Designing a nanobody against a DUF4242 protein

An arginine stands on a helix of the target, a DUF4242 domain-containing protein from Rhodobacterales, with glutamates and small alanines for neighbours. Loops carrying a tryptophan and more acidic residues complete the site. All structures and outcomes here are model predictions, and none comes from an experiment.

Target: MKYAVYTKWVWPNGVPSAEEMQARHRAVKSKTKAENILWWQIDENTHQSLIVYPSEDAAIEEMAQRDAMRKETIDETGHKMVEETKGPFLSIMADV

Starting nanobody: EVQLVESGGGLVQAGGSLRLSCVASGIDISLFRNAWYRQPPGNERDWVATISTGGTKYADSVKGRFTVSRDNAKNTLYLQMNSLEPEDTATYYCWDWVNEIWGQGTLVTVSS

Modelled complex:
Amino acid sequence: MKYAVYTKWVWPNGVPSAEEMQARHRAVKSKTKAENILWWQIDENTHQSLIVYPSEDAAIEEMAQRDAMRKETIDETGHKMVEETKGPFLSIMADV
Amino acid sequence: EVQLVESGGGLVQAGGSLRLSCVASGIDISLFRNAWYRQPPGNERDWVATISTGGTKYADSVKGRFTVSRDNAKNTLYLQMNSLEPEDTATYYCWDWVNEIWGQGTLVTVSS
């Protein structure tokens, strides 16, 4: 059963540009266990993320890695996660 | 392989200046969001400055004294530090947000 992880991020210094976000997608594409990662902008300082994992186990493993790296990259200044929710998908339109 | 290597640190008297360099390899720094962080002795790593396609931003403690820039031809990120103070003493790290990669750091010591 595919698994969803939603997060919301605040960037006091401004959300990265679409070009920068695309570059980051290319960099993480070969490393991630996710089937898809969607980022959309809410306002100048806020973006949201939906990650589609093939299973809850894949999500748990990758989230443990992210938590270890969070201490090093998102402190004080740049960006901060302010919401996280997760659970199994009820339906994905492409799969039906 | 992607690497960031900092240099230019050293001992300097208060009021002095230093220019730090961060040479990138394995990536094209011109397309990326890069930052300088610093870690004072016995303290946590603090954000200093960011350069991106949207411009530059600075922590309040360094505004007007520090300038971040890039030389795309040399694939190098710079931090010009002027009017240095003893509280600027730290190991300085460059960071690439796109690849989530840190350099090894360069030590700056500002004596009074």

Numbering runs sequentially along each chain, without an antibody scheme. Each step mutates the nanobody and is compared with the baseline, the best design so far. The starting design has no reliably modelled position on the target.

Step 1. Problem: What do F32M in CDR1 and V98W in CDR3 do together? Solution: The pair is expected to hurt. One mutation swaps a ring for a flexible chain and the other adds bulk, but neither design docks convincingly, so contacts cannot assign blame.

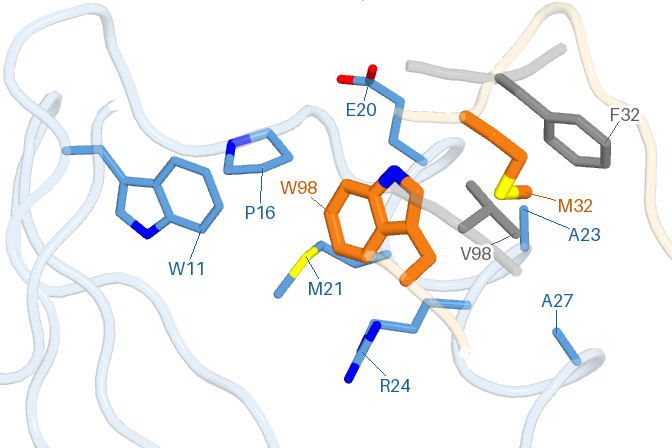
F32M and V98W near target E20, A23 and R24, with old side chains gray, new ones orange and target residues blue. Only one of the repeated predictions is pictured each time, with dashes for its possible hydrogen bonds; the text goes by what most predictions agree on, which may be fewer bonds.

Step 2. Problem: How does R33S in CDR1 fare? Solution: It ranks lower. Placement stays uncertain, though losing a positive charge could plausibly matter at a site rich in acidic residues.

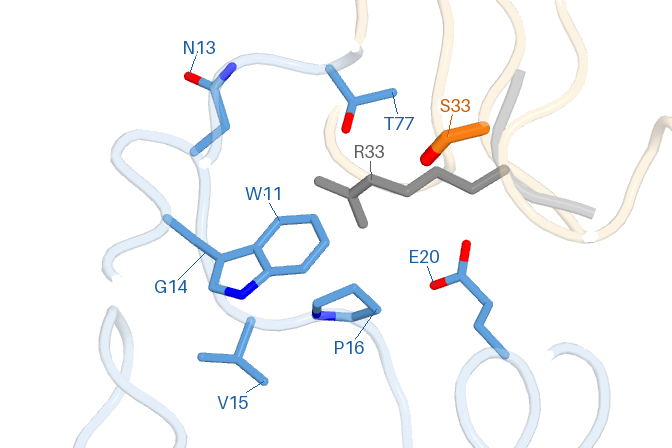
R33S with target W11, P16 and E20.

Step 3. Problem: What about K57R in CDR2 with E100M in CDR3? Solution: The ranking is about the same. A docked arrangement does emerge, with R57 against target N13 and M100 against target R24 and M69, but it brings no clear advantage. The starting design remains the baseline.

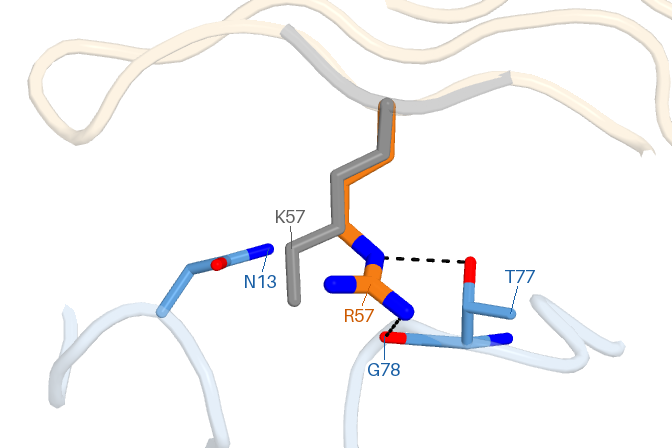
K57R near target N13, T77 and G78, with the old binder laid onto the new pose.

Step 4. Problem: Does T53K, adding a positive charge to CDR2, make a difference? Solution: The predicted effect is neutral. Lysine can pair with glutamates, but the model still cannot place the nanobody with confidence.

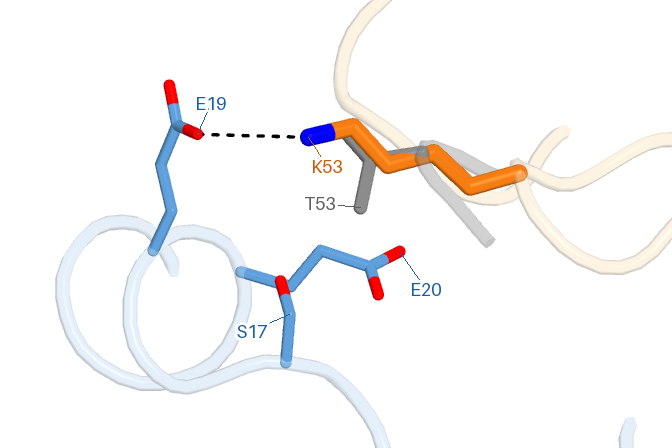
T53K with target S17, E19 and E20.

Step 5. Problem: What follows from W95Y in CDR3? Solution: The design ranks about level. The aromatic side chain becomes smaller, and there are no dependable contacts to compare.

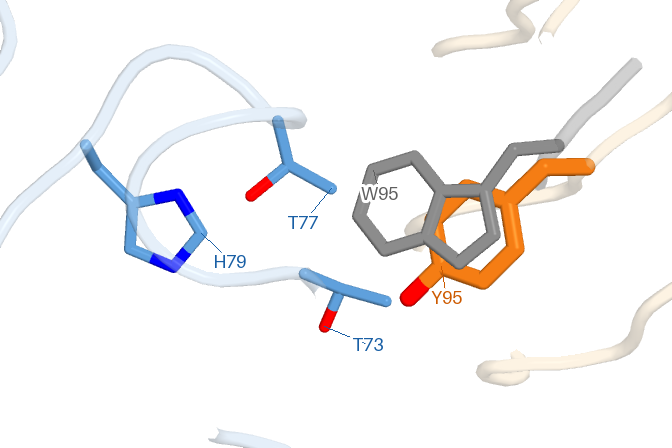
W95Y with target T73, T77 and H79.

Step 6. Problem: How does V98I compare? Solution: Little change is expected. Isoleucine keeps valine's branching and adds a carbon, and the docking remains unresolved.

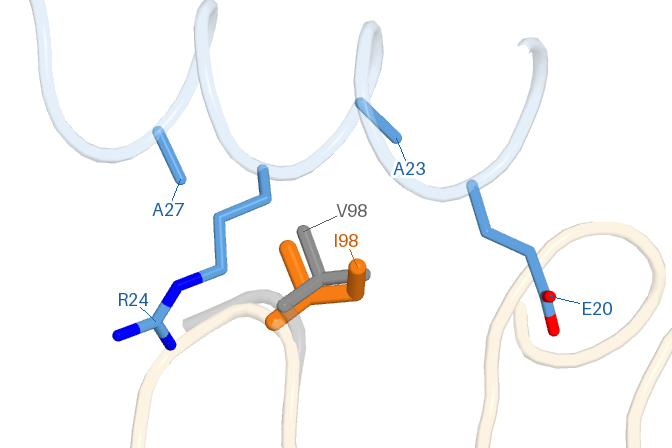
V98I with target E20, A23, R24 and A27.

Step 7. Problem: And V98M? Solution: The predicted effect is negative. Methionine is longer and more flexible, but without a settled complex the cause is unclear.

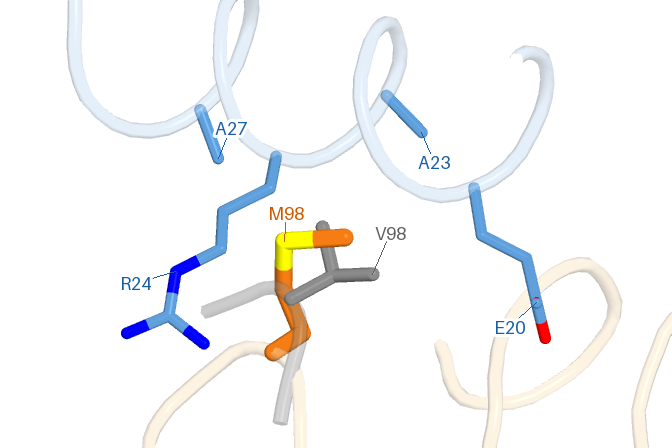
V98M with target E20, A23, R24 and A27.

Step 8. Problem: What does V98F do? Solution: This variant is expected to be a weaker binder, and its placement is again uncertain. So far, enlarging the hydrophobic side chain at 98 offers no benefit. The baseline is unchanged.

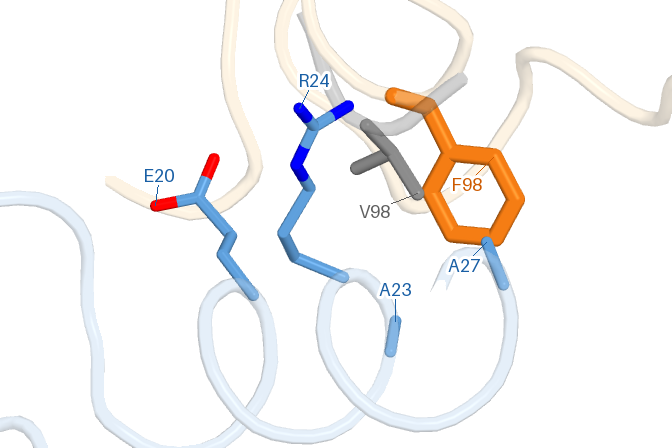
V98F with target E20, A23, R24 and A27.

Step 9. Problem: What happens with F32I and V98P together? Solution: The pair ranks far higher and becomes the baseline. The nanobody now settles on the target helix. I32 rests against target E19, E20 and A23, while P98 meets A23 and hydrogen-bonds through its backbone to R24. Compact side chains may let both loops approach the small alanine, and proline may hold CDR3 in shape. Since the mutations arrive together, neither can take the credit alone.

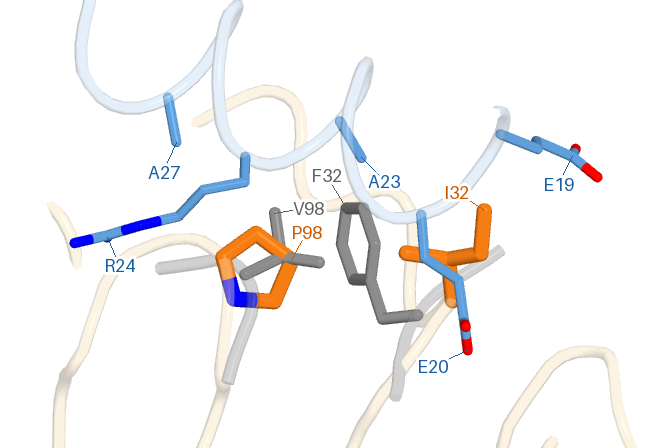
F32I and V98P with target E19, E20, A23 and R24.

Step 10. Problem: What is the effect of P98T? Solution: It is expected to hurt badly. T98 touches target A23 and R24, but its backbone no longer bonds to R24, although that of nanobody W97 now does. Nanobody I32 also loses target E20, and framework Y37 loses target D75. With I32 present, proline clearly outdoes threonine, perhaps because its ring restrains the loop. P98 stays.

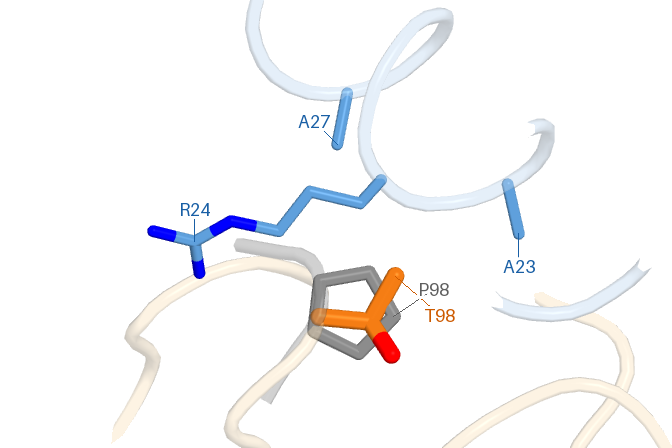
P98T with target A23, R24 and A27.

Step 11. Problem: How does I29F in CDR1 fare? Solution: It is expected to help, and is carried forward. Neither side chain makes lasting contact with the target. Elsewhere, nanobody T53 gains a hydrogen bond to target E20, W95 reaches target T73, and the W97 backbone bonds to target R24, while Y37 loses target D75. The ring may act indirectly, by supporting the shape of CDR1.

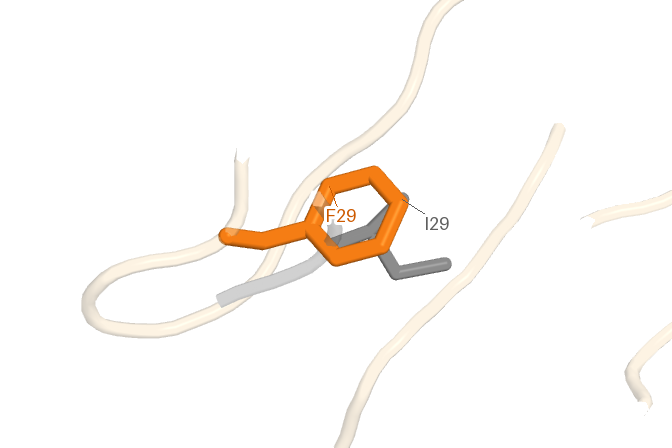
I29F, with no target residue close enough to be drawn.

Step 12. Problem: What does K57N change? Solution: The ranking hardly moves. K57 only grazes target N13, and the shorter asparagine has no regular partner, although nanobody P98 gains contact with target R24. Position 57 seems peripheral, and the baseline keeps its lysine.

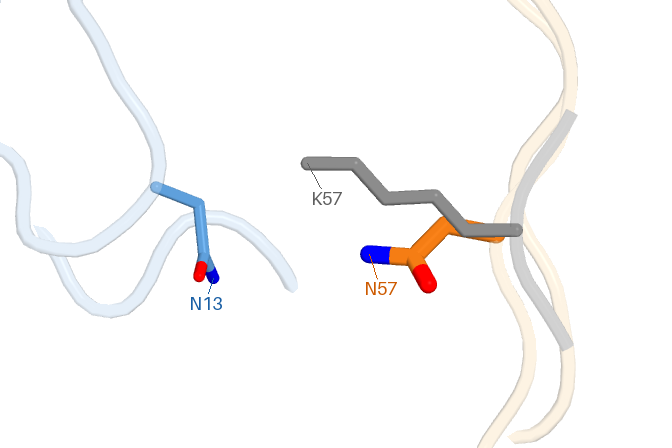
K57N with target N13.

Step 13. Problem: What comes of W97E in CDR3? Solution: The variant is expected to be a much weaker binder. W97 lies against target W11, P16, E20, R24 and T77, and its backbone bonds to R24. With glutamate, the model no longer finds a convincing complex. The likely reason is that a broad ring covering nonpolar surface gives way to a smaller, charged group near target E20. W97 is retained.

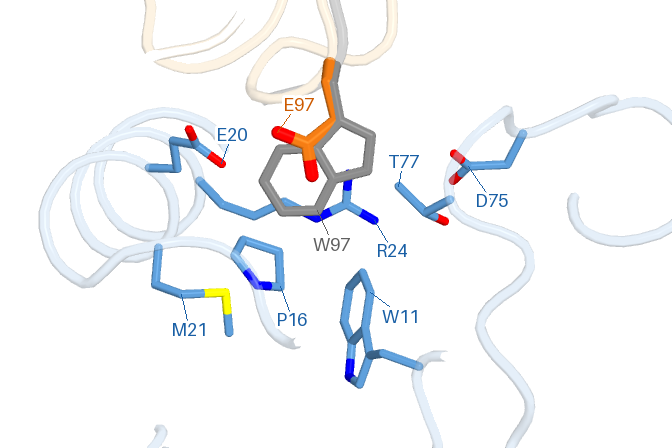
W97E near target W11, P16, E20 and R24, with the variant laid onto the earlier design's pose.

Step 14. Problem: How does N99W in CDR3 compare? Solution: No real change is predicted. N99 brushes target A27 and K31, whereas tryptophan sits firmly against them, and nanobody W97 gains target M21. However, W95 loses target T73 and the W97 backbone loses its bond to R24. Gains and losses may cancel, and the mutation is not kept.

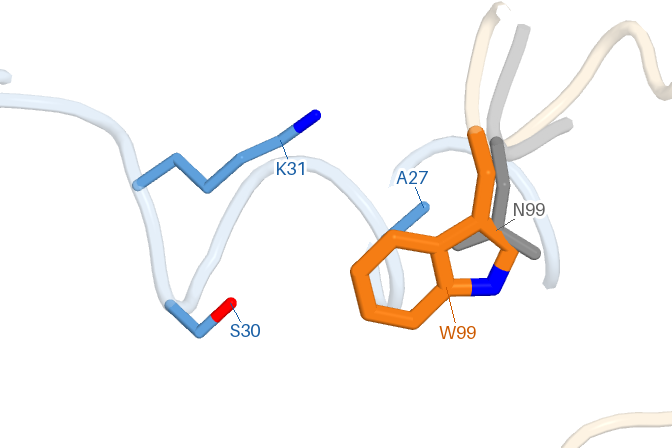
N99W with target A27, S30 and K31.

Step 15. Problem: What about T50K in CDR2 with P98Y? Solution: The predicted effect is strongly negative. In the baseline, T50 leans on target E76 and P98 on target A23, but the variant cannot be placed reliably. Losing proline is a plausible cause given step 10, though the long lysine may also contribute. Neither mutation is adopted.

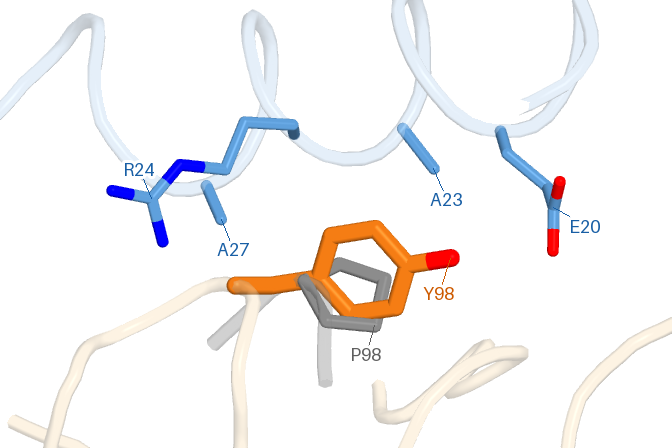
P98Y with target E20, A23, R24 and A27.

Step 16. Problem: What does E100Q do? Solution: It ranks higher and joins the baseline. E100 lies along target R24 and forms a salt bridge with it. Neutral glutamine keeps the contact without the bridge, and the W97 backbone bond to R24 also disappears. These contacts do not explain the gain. One possibility is that shedding a negative charge suits a largely acidic site.

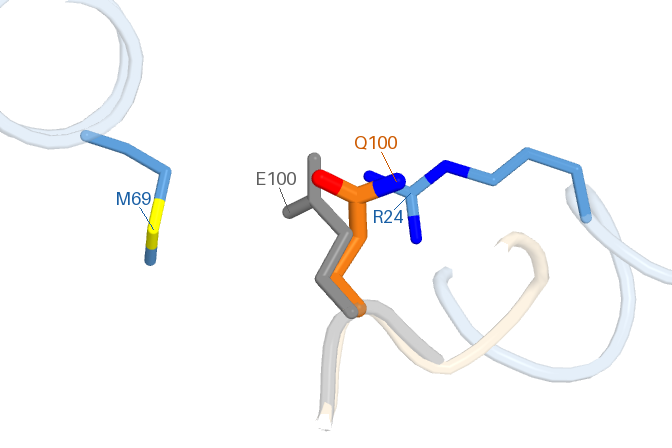
E100Q with target R24 and M69.

Step 17. Problem: What is the effect of G54K in CDR2? Solution: The two designs rank about equally. G54 has only a glancing contact with target E20, while lysine hydrogen-bonds to the backbone of target V15. An exposed bond may add little when water competes for it. Glycine stays.

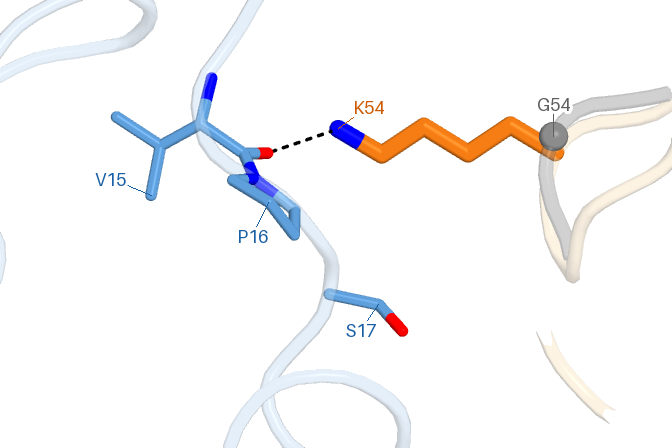
G54K with target V15, P16 and S17.

The best design overall is the baseline from step 16, carrying I29F, F32I, V98P and E100Q. It ranks far higher than the start, and its predicted interface is moderately confident.

Final nanobody: EVQLVESGGGLVQAGGSLRLSCVASGIDFSLIRNAWYRQPPGNERDWVATISTGGTKYADSVKGRFTVSRDNAKNTLYLQMNSLEPEDTATYYCWDWPNQIWGQGTLVTVSS

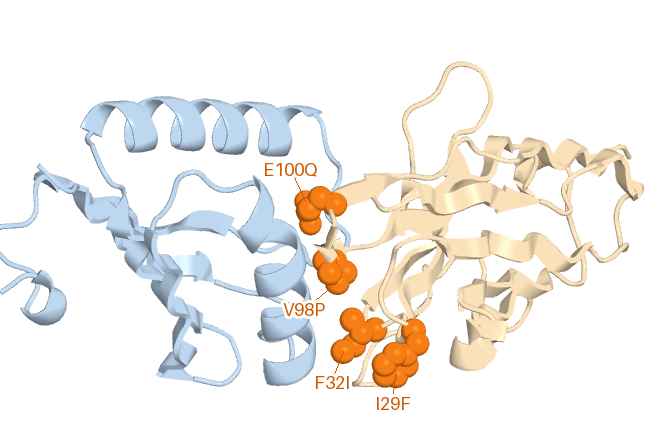
The final complex, with the target pale blue, the binder pale orange and side chains that differ from the start as orange spheres.

What does this target want from a binder? The predictions favor a large aromatic at nanobody position 97, where tryptophan spans target W11, P16, E20 and R24. Beside it they favor proline at 98, fitting against target A23 and offering its backbone to R24. Isoleucine at 32 covers target E19 and E20, though it is never tested apart from the proline. Neutral glutamine is preferred to glutamate at 100, and phenylalanine at 29 appears to help without touching the target.

The target's acidic residues are met by positive and polar partners. In the final model, nanobody R33 forms salt bridges with target E20 and E76, and T53 hydrogen-bonds to target S17 and E20. Nanobody W47 and T50 flank E76, Y37 bonds to the backbone of target I74 and E76, and W95 rests on target T73.

The predictions argue against glutamate at 97, against threonine or bulky side chains at 98, and, more tentatively, against serine at 33. Added contacts at 54 and 99 bring no clear gain, so an extra contact alone is a poor reason to keep a mutation.